Student: The target is a core-binding (CB) domain-containing protein from Planococcaceae.

Target sequence: MALTPEELQILQRIENQLRDMPFYVVEYVRSKKRAGLSADTLLQYLYRYQHFFQWLLREDLAEVSNTASIPYSVLAELKKQDVEHYIEFLREESLTQENNTVKKRGNAVVMLSVNALKSLFNYLTKETENKDGESYFYPKQHWRVRLHVSGLNGTRSGI

Starting binder: SEDVKSYYFALSFALESAGGEDNKEFIKFLKSKLGDDYEDFEKEVDENNLTIAETAELLKKLI

Predicted complex (target, then binder):
């Protein structure tokens, strides 16, 4: 199958982006290529993951020196508040335009990052397996005893 | 597994909680599923600063 020059350049940019990514993002890209996700979409998502990983380092949520070294346990242990803070940061960050004016991201651009993160985290939750048969995101020994539920009155869950 | 499903729900809830007003399809689904319990669920997560995993455990009990 012959690739156009444009397609080849997109694939080369993907490989360049992957050099700065943790191994589980490399696995994610391979999986999504096999599933038919377009190269252009993958490249756009990779730009969002790099921004997100750099934010994790900036906020001291990962105790490593570069994005490629961020263990997936960092992502698995995020609080809801951490995720909200990142999205708020995306909305509030000032972006310098070519004419030196400053603007903030529009909602559609923020939602691209939201969709990219959903895709990656869903993969890490549902489609990965370590040597012990556990997903990368739900190593049961790390999670099962952390819930404190004082004051919760909802007991109507189905069995 | 039920644990994986619950984690996906908790993650989607967290991401959409911070999202724009016009893209809350999963929160809409979750409100429909939980009914009157949704507000108590949201309050419990926010007031206790739960992790995504802890939120998933709470959802597993409610759904």
């Amino acid at each position: 199958m012959a690739l156009t020059p444009e397609e080849l350049q997109i694939l080369q940019r993907i490989e360049n982006q992957l050099r700065d990514m943790p191994f589980y993002v490399v696995e994610y890209v391979r999986s999504k290529k096999r599933a038919g996700l377009s190269a252009d979409t993958l490249l756009q998502y990779l730009y969002r993951y790099q921004h997100f990983f750099q934010w994790l380092l900036r906020e001291d949520l990962a105790e490593v020196s570069n994005t490629a070294s961020i263990p997936y346990s960092v992502l698995a242990e995020l609080k809801k508040q951490d995720v909200e803070h990142y999205i708020e940061f995306l909305r509030e960050e000032s972006l310098t335009q070519e004419n030196n004016t400053v603007k903030k991201r529009g909602n559609a651009v923020v939602m691209l990052s939201v969709n990219a993160l959903k895709s990656l985290f869903n993969y890490l939750t549902k489609e990965t397996e370590n040597k012990d048969g556990e997903s990368y995101f739900y190593p049961k020994q790390h999670w099962r005893v952390r819930l404190h539920v004082s004051g919760l009155n909802g007991t109507r869950s189905g069995i | 597994s039920e644990d994986v499903k619950s984690y996906y729900f908790a993650l989607s809830f967290a991401l959409e909680s911070a999202g724009g007003e016009d893209n809350k399809e999963f929160i809409k689904f979750l409100k429909s599923k939980l009914g009157d319990d949704y507000e108590d669920f949201e309050k419990e997560v926010d007031e206790n600063n739960l992790t995504i995993a802890e939120t998933a455990e709470l959802l597993k009990k409610l759904i």

Tutor: All the structures and binding outcomes here are computed, not measured.

Student: The first step is E57D. In the binder's fourth helix, E57 hydrogen-bonds to target Y138. How does predicted affinity compare?

Tutor: It is roughly unchanged, so the starting design remains the current lead. The shorter D57 rests against target W143 instead, suggesting that the hydrogen bond is dispensable.

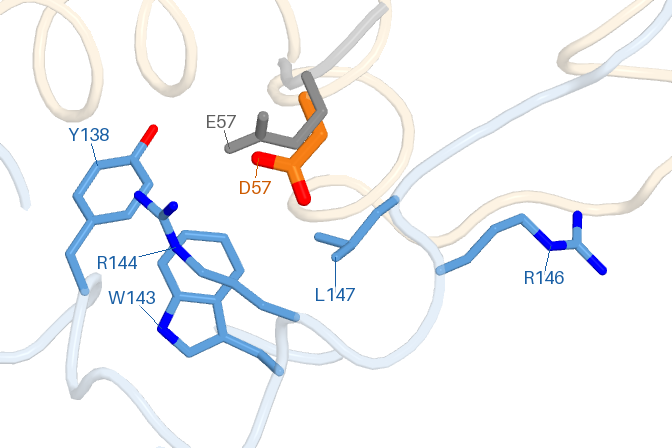
E57D near target Y138 and W143, with the old side chain gray, the new one orange and target residues blue. The close-ups each come from a single predicted structure, whose polar contacts are dashed; some don't hold up in repeat predictions, and the text doesn't count them.

Student: Binder L11, in the first helix, touches target F121. Is L11A predicted to be enhancing, neutral or detrimental?

Tutor: Neutral, and it is not kept. Alanine still reaches F121, and binder I52 now joins it there, perhaps compensating for the lost bulk.

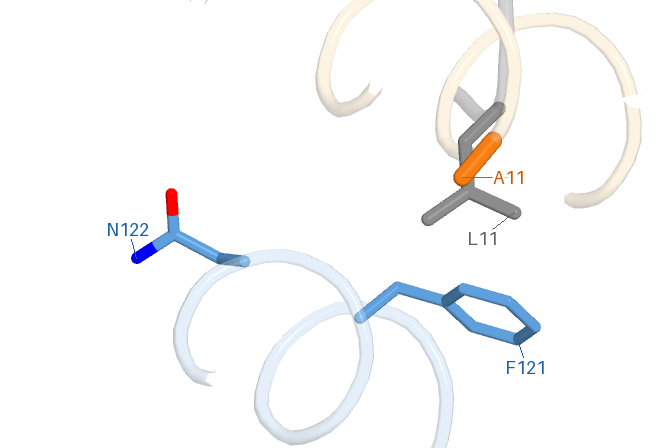
L11A beside target F121 and N122.

Student: Binder Y7 lies against target T125 and F137. Does Y7A impair predicted binding?

Tutor: No, it is preserved, and the current lead stays. A7 makes no lasting contact, so the ring appears optional.

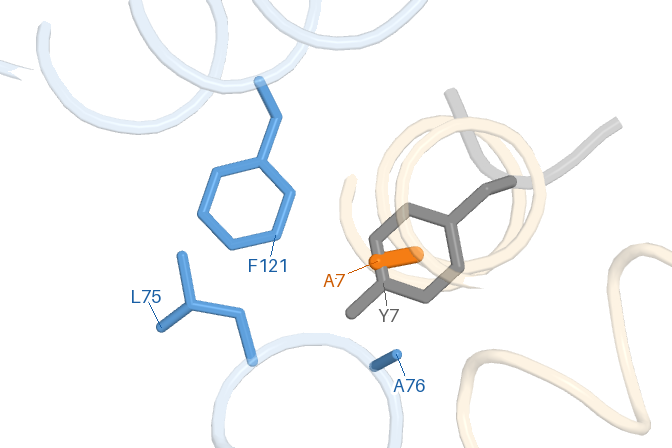
Y7A near target L75, A76 and F121, with the old binder overlaid on the new pose.

Student: Imagine changing only L58M, in the fourth helix, where leucine touches target L152. How does affinity compare?

Tutor: It is predicted to be comparable, so we keep leucine. Methionine meets target V149 instead, apparently an even trade of hydrophobic contacts.

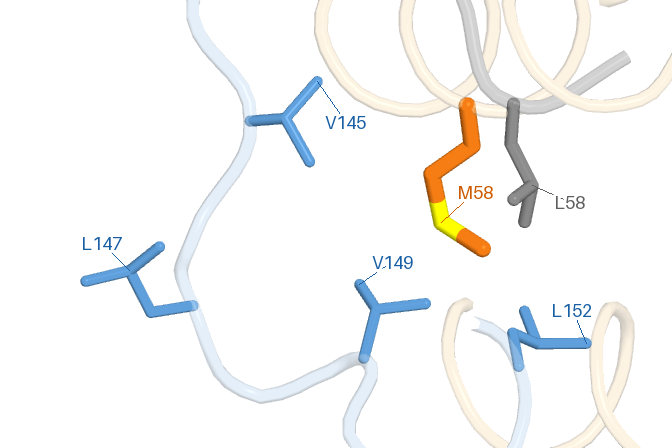
L58M among target V145, L147, V149 and L152.

Student: Binder A14 sits against target K80 and V83. How would you classify A14L?

Tutor: Detrimental in the prediction, and discarded. The binder no longer has a reliable placement. Probably the first helix lies too close to the target here to fit leucine.

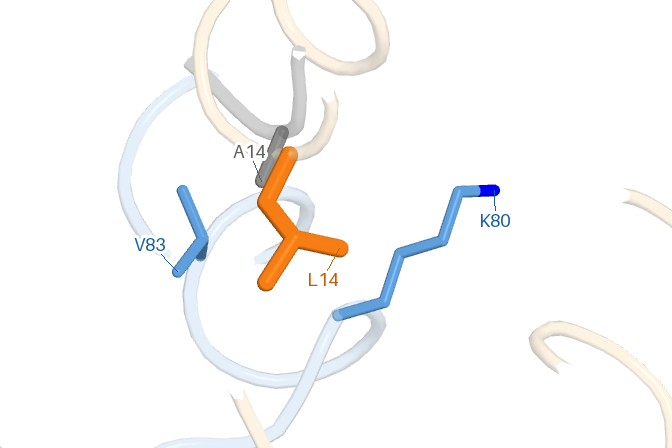
A14L beside target K80 and V83.

Student: Binder L11 touches target F121, while A18 touches E84 and I87 and its backbone hydrogen-bonds to R91. Do L11Q and A18R together impair binding?

Tutor: Yes, predicted binding weakens and the pose becomes uncertain, so both are dropped. Glutamine brings polarity to a hydrophobic spot, and arginine brings bulk and positive charge near R91. Either could be responsible.

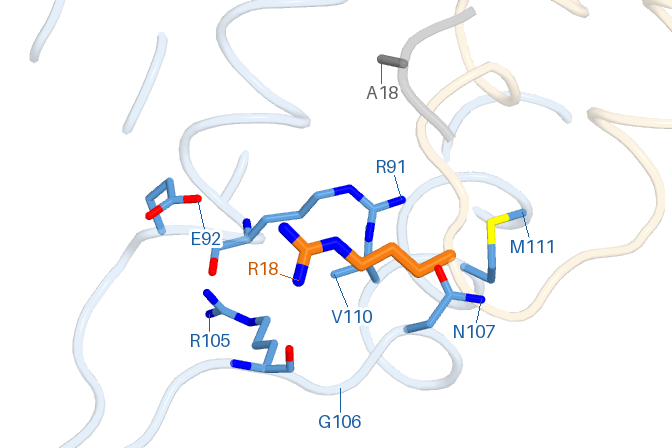
A18R near target R91, N107 and M111, with the variant overlaid on the earlier pose.

Student: Binder S12, in the first helix, only grazes target K118. What happens to affinity with S12V?

Tutor: It is predicted to be much higher, making this the current lead. V12 and binder Y8 both settle against K118, although binder E16 loses its salt bridge to it. Lysine has a long hydrocarbon stem, which valine likely covers better than serine does.

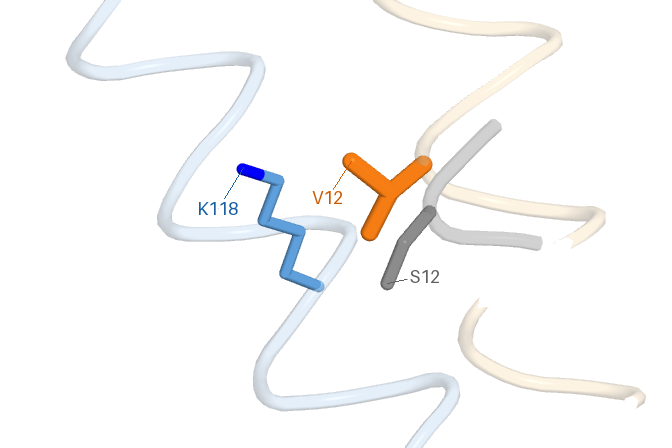
S12V beside target K118.

Student: Back to binder Y7, which touches target T125 and F137. Is Y7R enhancing, neutral or detrimental?

Tutor: Strongly detrimental by prediction, with no dependable pose, so tyrosine stays. Since alanine is tolerated, the likely trouble is placing a long, charged side chain beside a largely hydrophobic patch.

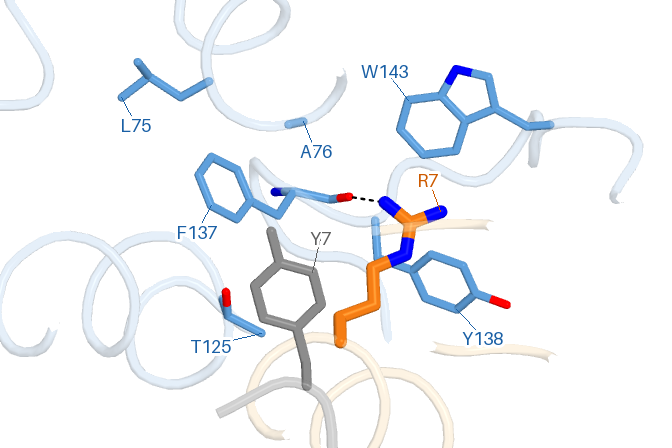
Y7R near target T125, F137 and Y138.

Student: Binder D22, in the loop after the first helix, just brushes target N107. Does D22P hurt?

Tutor: Yes, predicted binding falls sharply, and we leave it out. The binder's placement becomes uncertain. So faint a contact hardly explains that, but proline may force an unsuitable loop shape.

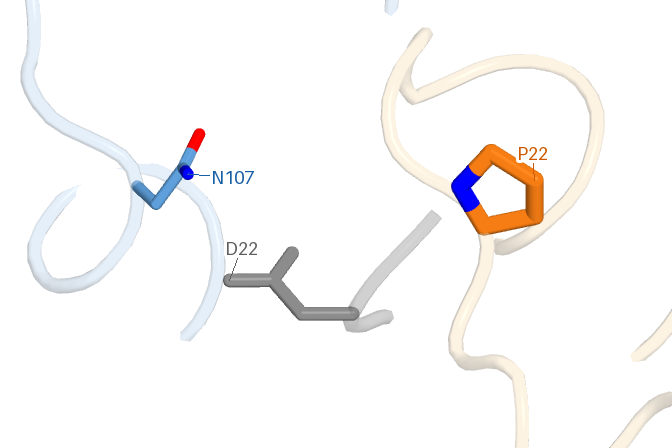
D22P near target N107, with the variant overlaid on the earlier pose.

Student: Binder D46, in the third helix, forms a salt bridge with target K80 but sits near the like-charged E84. How does a version with D46S compare?

Tutor: Its predicted affinity is far lower, so aspartate stays. Serine still hydrogen-bonds to K80, which suggests that the charge pairing matters and outweighs any repulsion from E84.

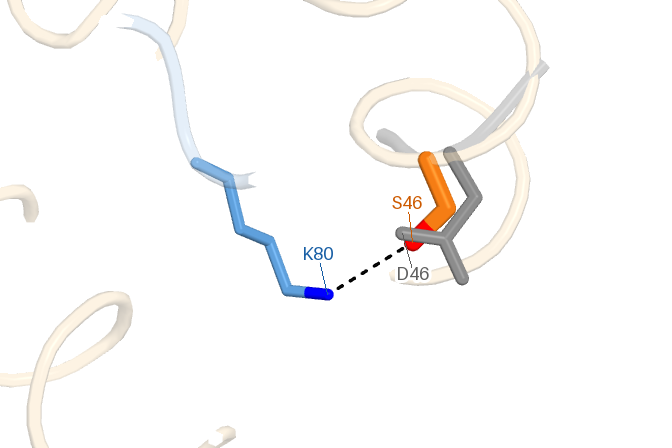
D46S beside target K80.

Student: Binder V12 rests on target K118, and D22 brushes N107. How do you classify V12S with D22E?

Tutor: The pair is predicted to be detrimental and is not kept. E22 hydrogen-bonds to N107 and binder E16 regains its salt bridge, but position 12 and Y8 lose their packing on K118. Losing valine is the likely cost, given the earlier step, though D22E is not tested alone.

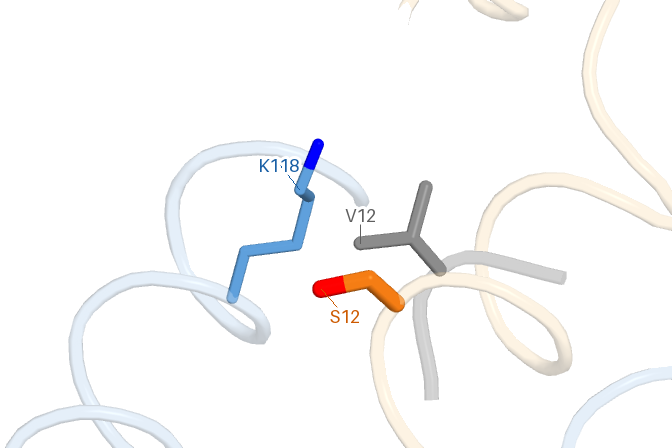
V12S beside target K118.

Student: Binder A18 ends the first helix, against target E84 and I87. Is binding impaired by A18P?

Tutor: Yes, severely in the prediction, so alanine stays. Proline touches the same residues, but the binder shifts. Its ring and missing backbone NH may distort the helix end.

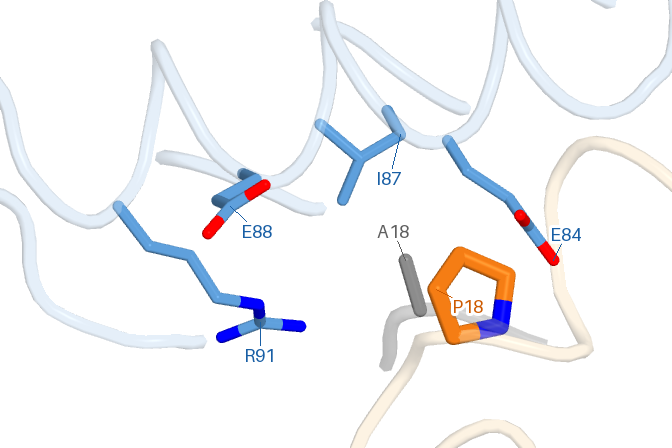
A18P among target E84, I87, E88 and R91.

Student: Suppose the only change is L11F, where binder leucine touches target F121. How does affinity compare?

Tutor: It is predicted to be higher, and this becomes the current lead. Phenylalanine reaches target V83 and L117 as well as F121, plausibly filling this hydrophobic patch more fully.

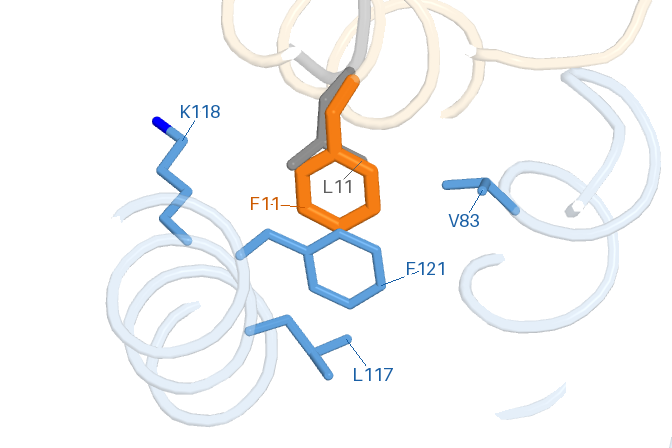
L11F among target V83, L117, K118 and F121.

Student: Binder Y8 now lies across target K118, N122 and K126. Enhancing, neutral or detrimental for Y8D?

Tutor: The prediction is strongly detrimental, so we keep Y8. Aspartate gains a hydrogen bond to N122 and a salt bridge to K126, but leaves K118. Those polar links apparently cannot replace a broad aromatic surface.

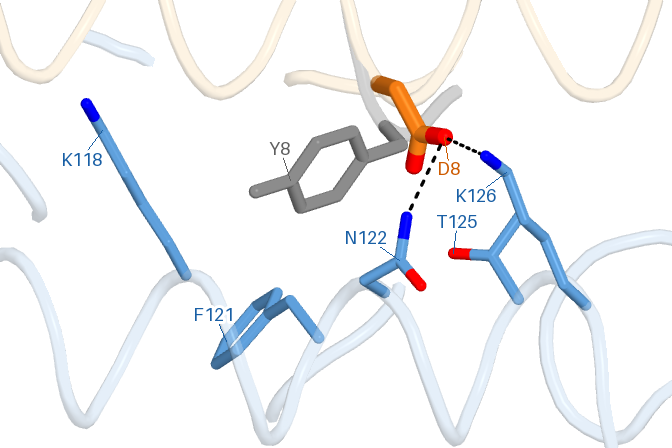
Y8D near target K118, N122 and K126.

Student: Does D46W, replacing the binder's salt-bridge partner for target K80, impair binding?

Tutor: Yes, the predicted loss is large, and it is dropped. Tryptophan leans on target Q81, with no bridge to K80. Both small and bulky neutral replacements fare badly, pointing again to the charge.

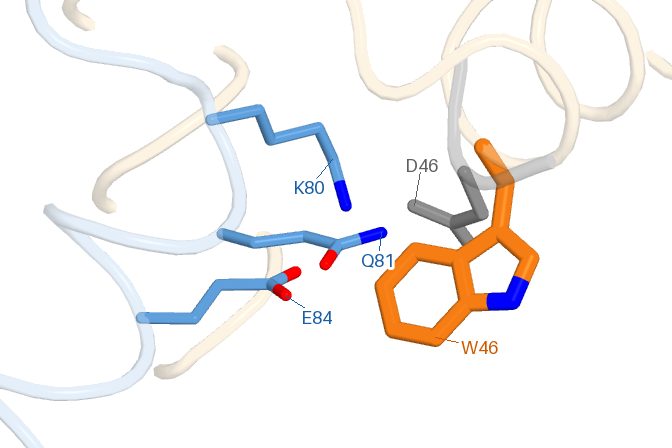
D46W near target K80, Q81 and E84.

Student: Binder V4, early in the first helix, touches target T125 and K126. How does V4A compare?

Tutor: Predicted affinity is about the same, and the current lead stands. Alanine keeps both contacts, so valine's extra bulk seems to add little.

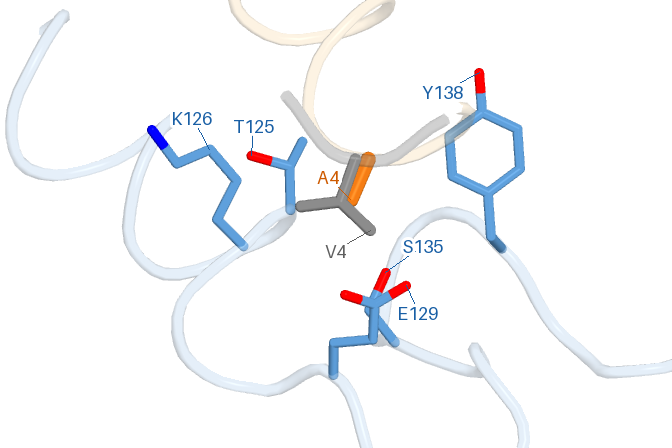
V4A near target T125, K126 and E129.

Student: Next door, binder D3 touches target Y138. How would you classify D3E?

Tutor: Enhancing, as modelled, and it is carried forward. E3 still touches Y138, while binder F11 trades target V83 and L117 for L75, T125 and F137. The contacts give no clear reason, though glutamate generally suits a helix better than aspartate.

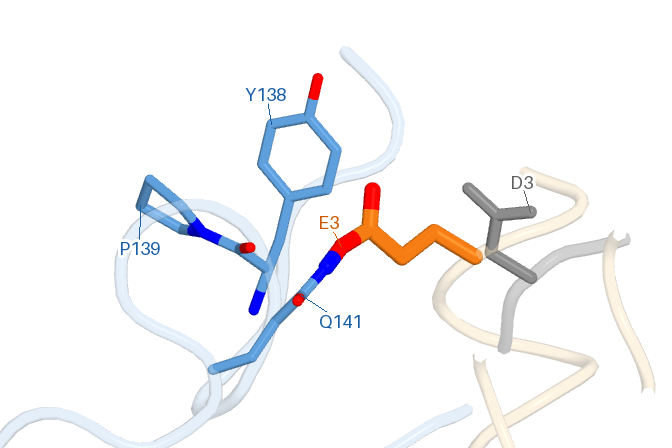
D3E near target Y138, P139 and Q141.

Student: Binder F11 now touches target L75, F121, T125 and F137, while G19, just past the first helix, skims R91. Do F11A and G19L together impair binding?

Tutor: Not at all: predicted binding improves, and both are kept. The binder shifts, and A11 retains only F121. L19 reaches target M111 and V114, and binder V4 and Y7 gain contact with Y138. Leucine may add a hydrophobic anchor while alanine lets the helix resettle, but their effects cannot be separated.

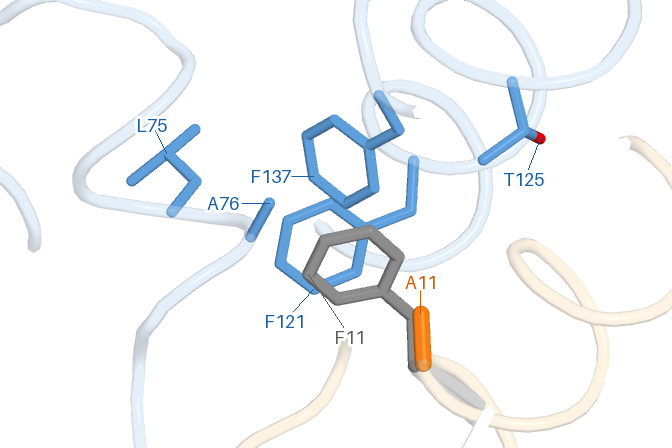
F11A near target L75, F121, T125 and F137.

Student: Which design is best overall?

Tutor: This one, carrying D3E, L11A, S12V and G19L. It is predicted to bind far better than the start, with a confidently modelled interface.

Final binder: SEEVKSYYFAAVFALESALGEDNKEFIKFLKSKLGDDYEDFEKEVDENNLTIAETAELLKKLI

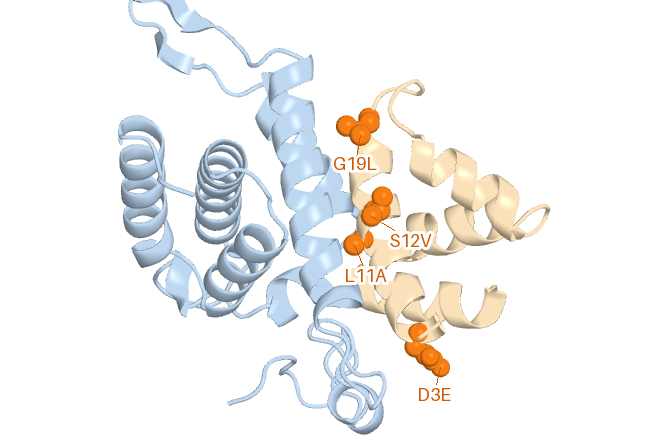
The whole final complex, with the target pale blue, the binder pale orange and side chains that differ from the start as orange spheres.

Student: So what does this target want from a binder?

Tutor: The predictions favor a helix with a mostly hydrophobic face laid along target V83, V114, K118, F121 and T125. On the binder, they favor aromatic Y8, valine at 12 against K118, and small alanines at 14 and 18. L15 sits amid this face, though it is never varied. Position 11 accepts several nonpolar sizes: phenylalanine helps alone, while alanine does well paired with L19, which reaches target M111 and V114. Glutamate is preferred to aspartate at 3.

Beyond that helix, the predictions favor negative D46 opposite target K80, and the binder's backbone at 50, 52 and 53 hydrogen-bonds to target K80, L78 and A76. Positions 4, 57 and 58 tolerate the conservative changes tried.

They disfavor extra bulk at 14, arginine at 7, proline at 18 or 22, a neutral residue at 46, and trading the packing at 8 or 12 for small polar side chains.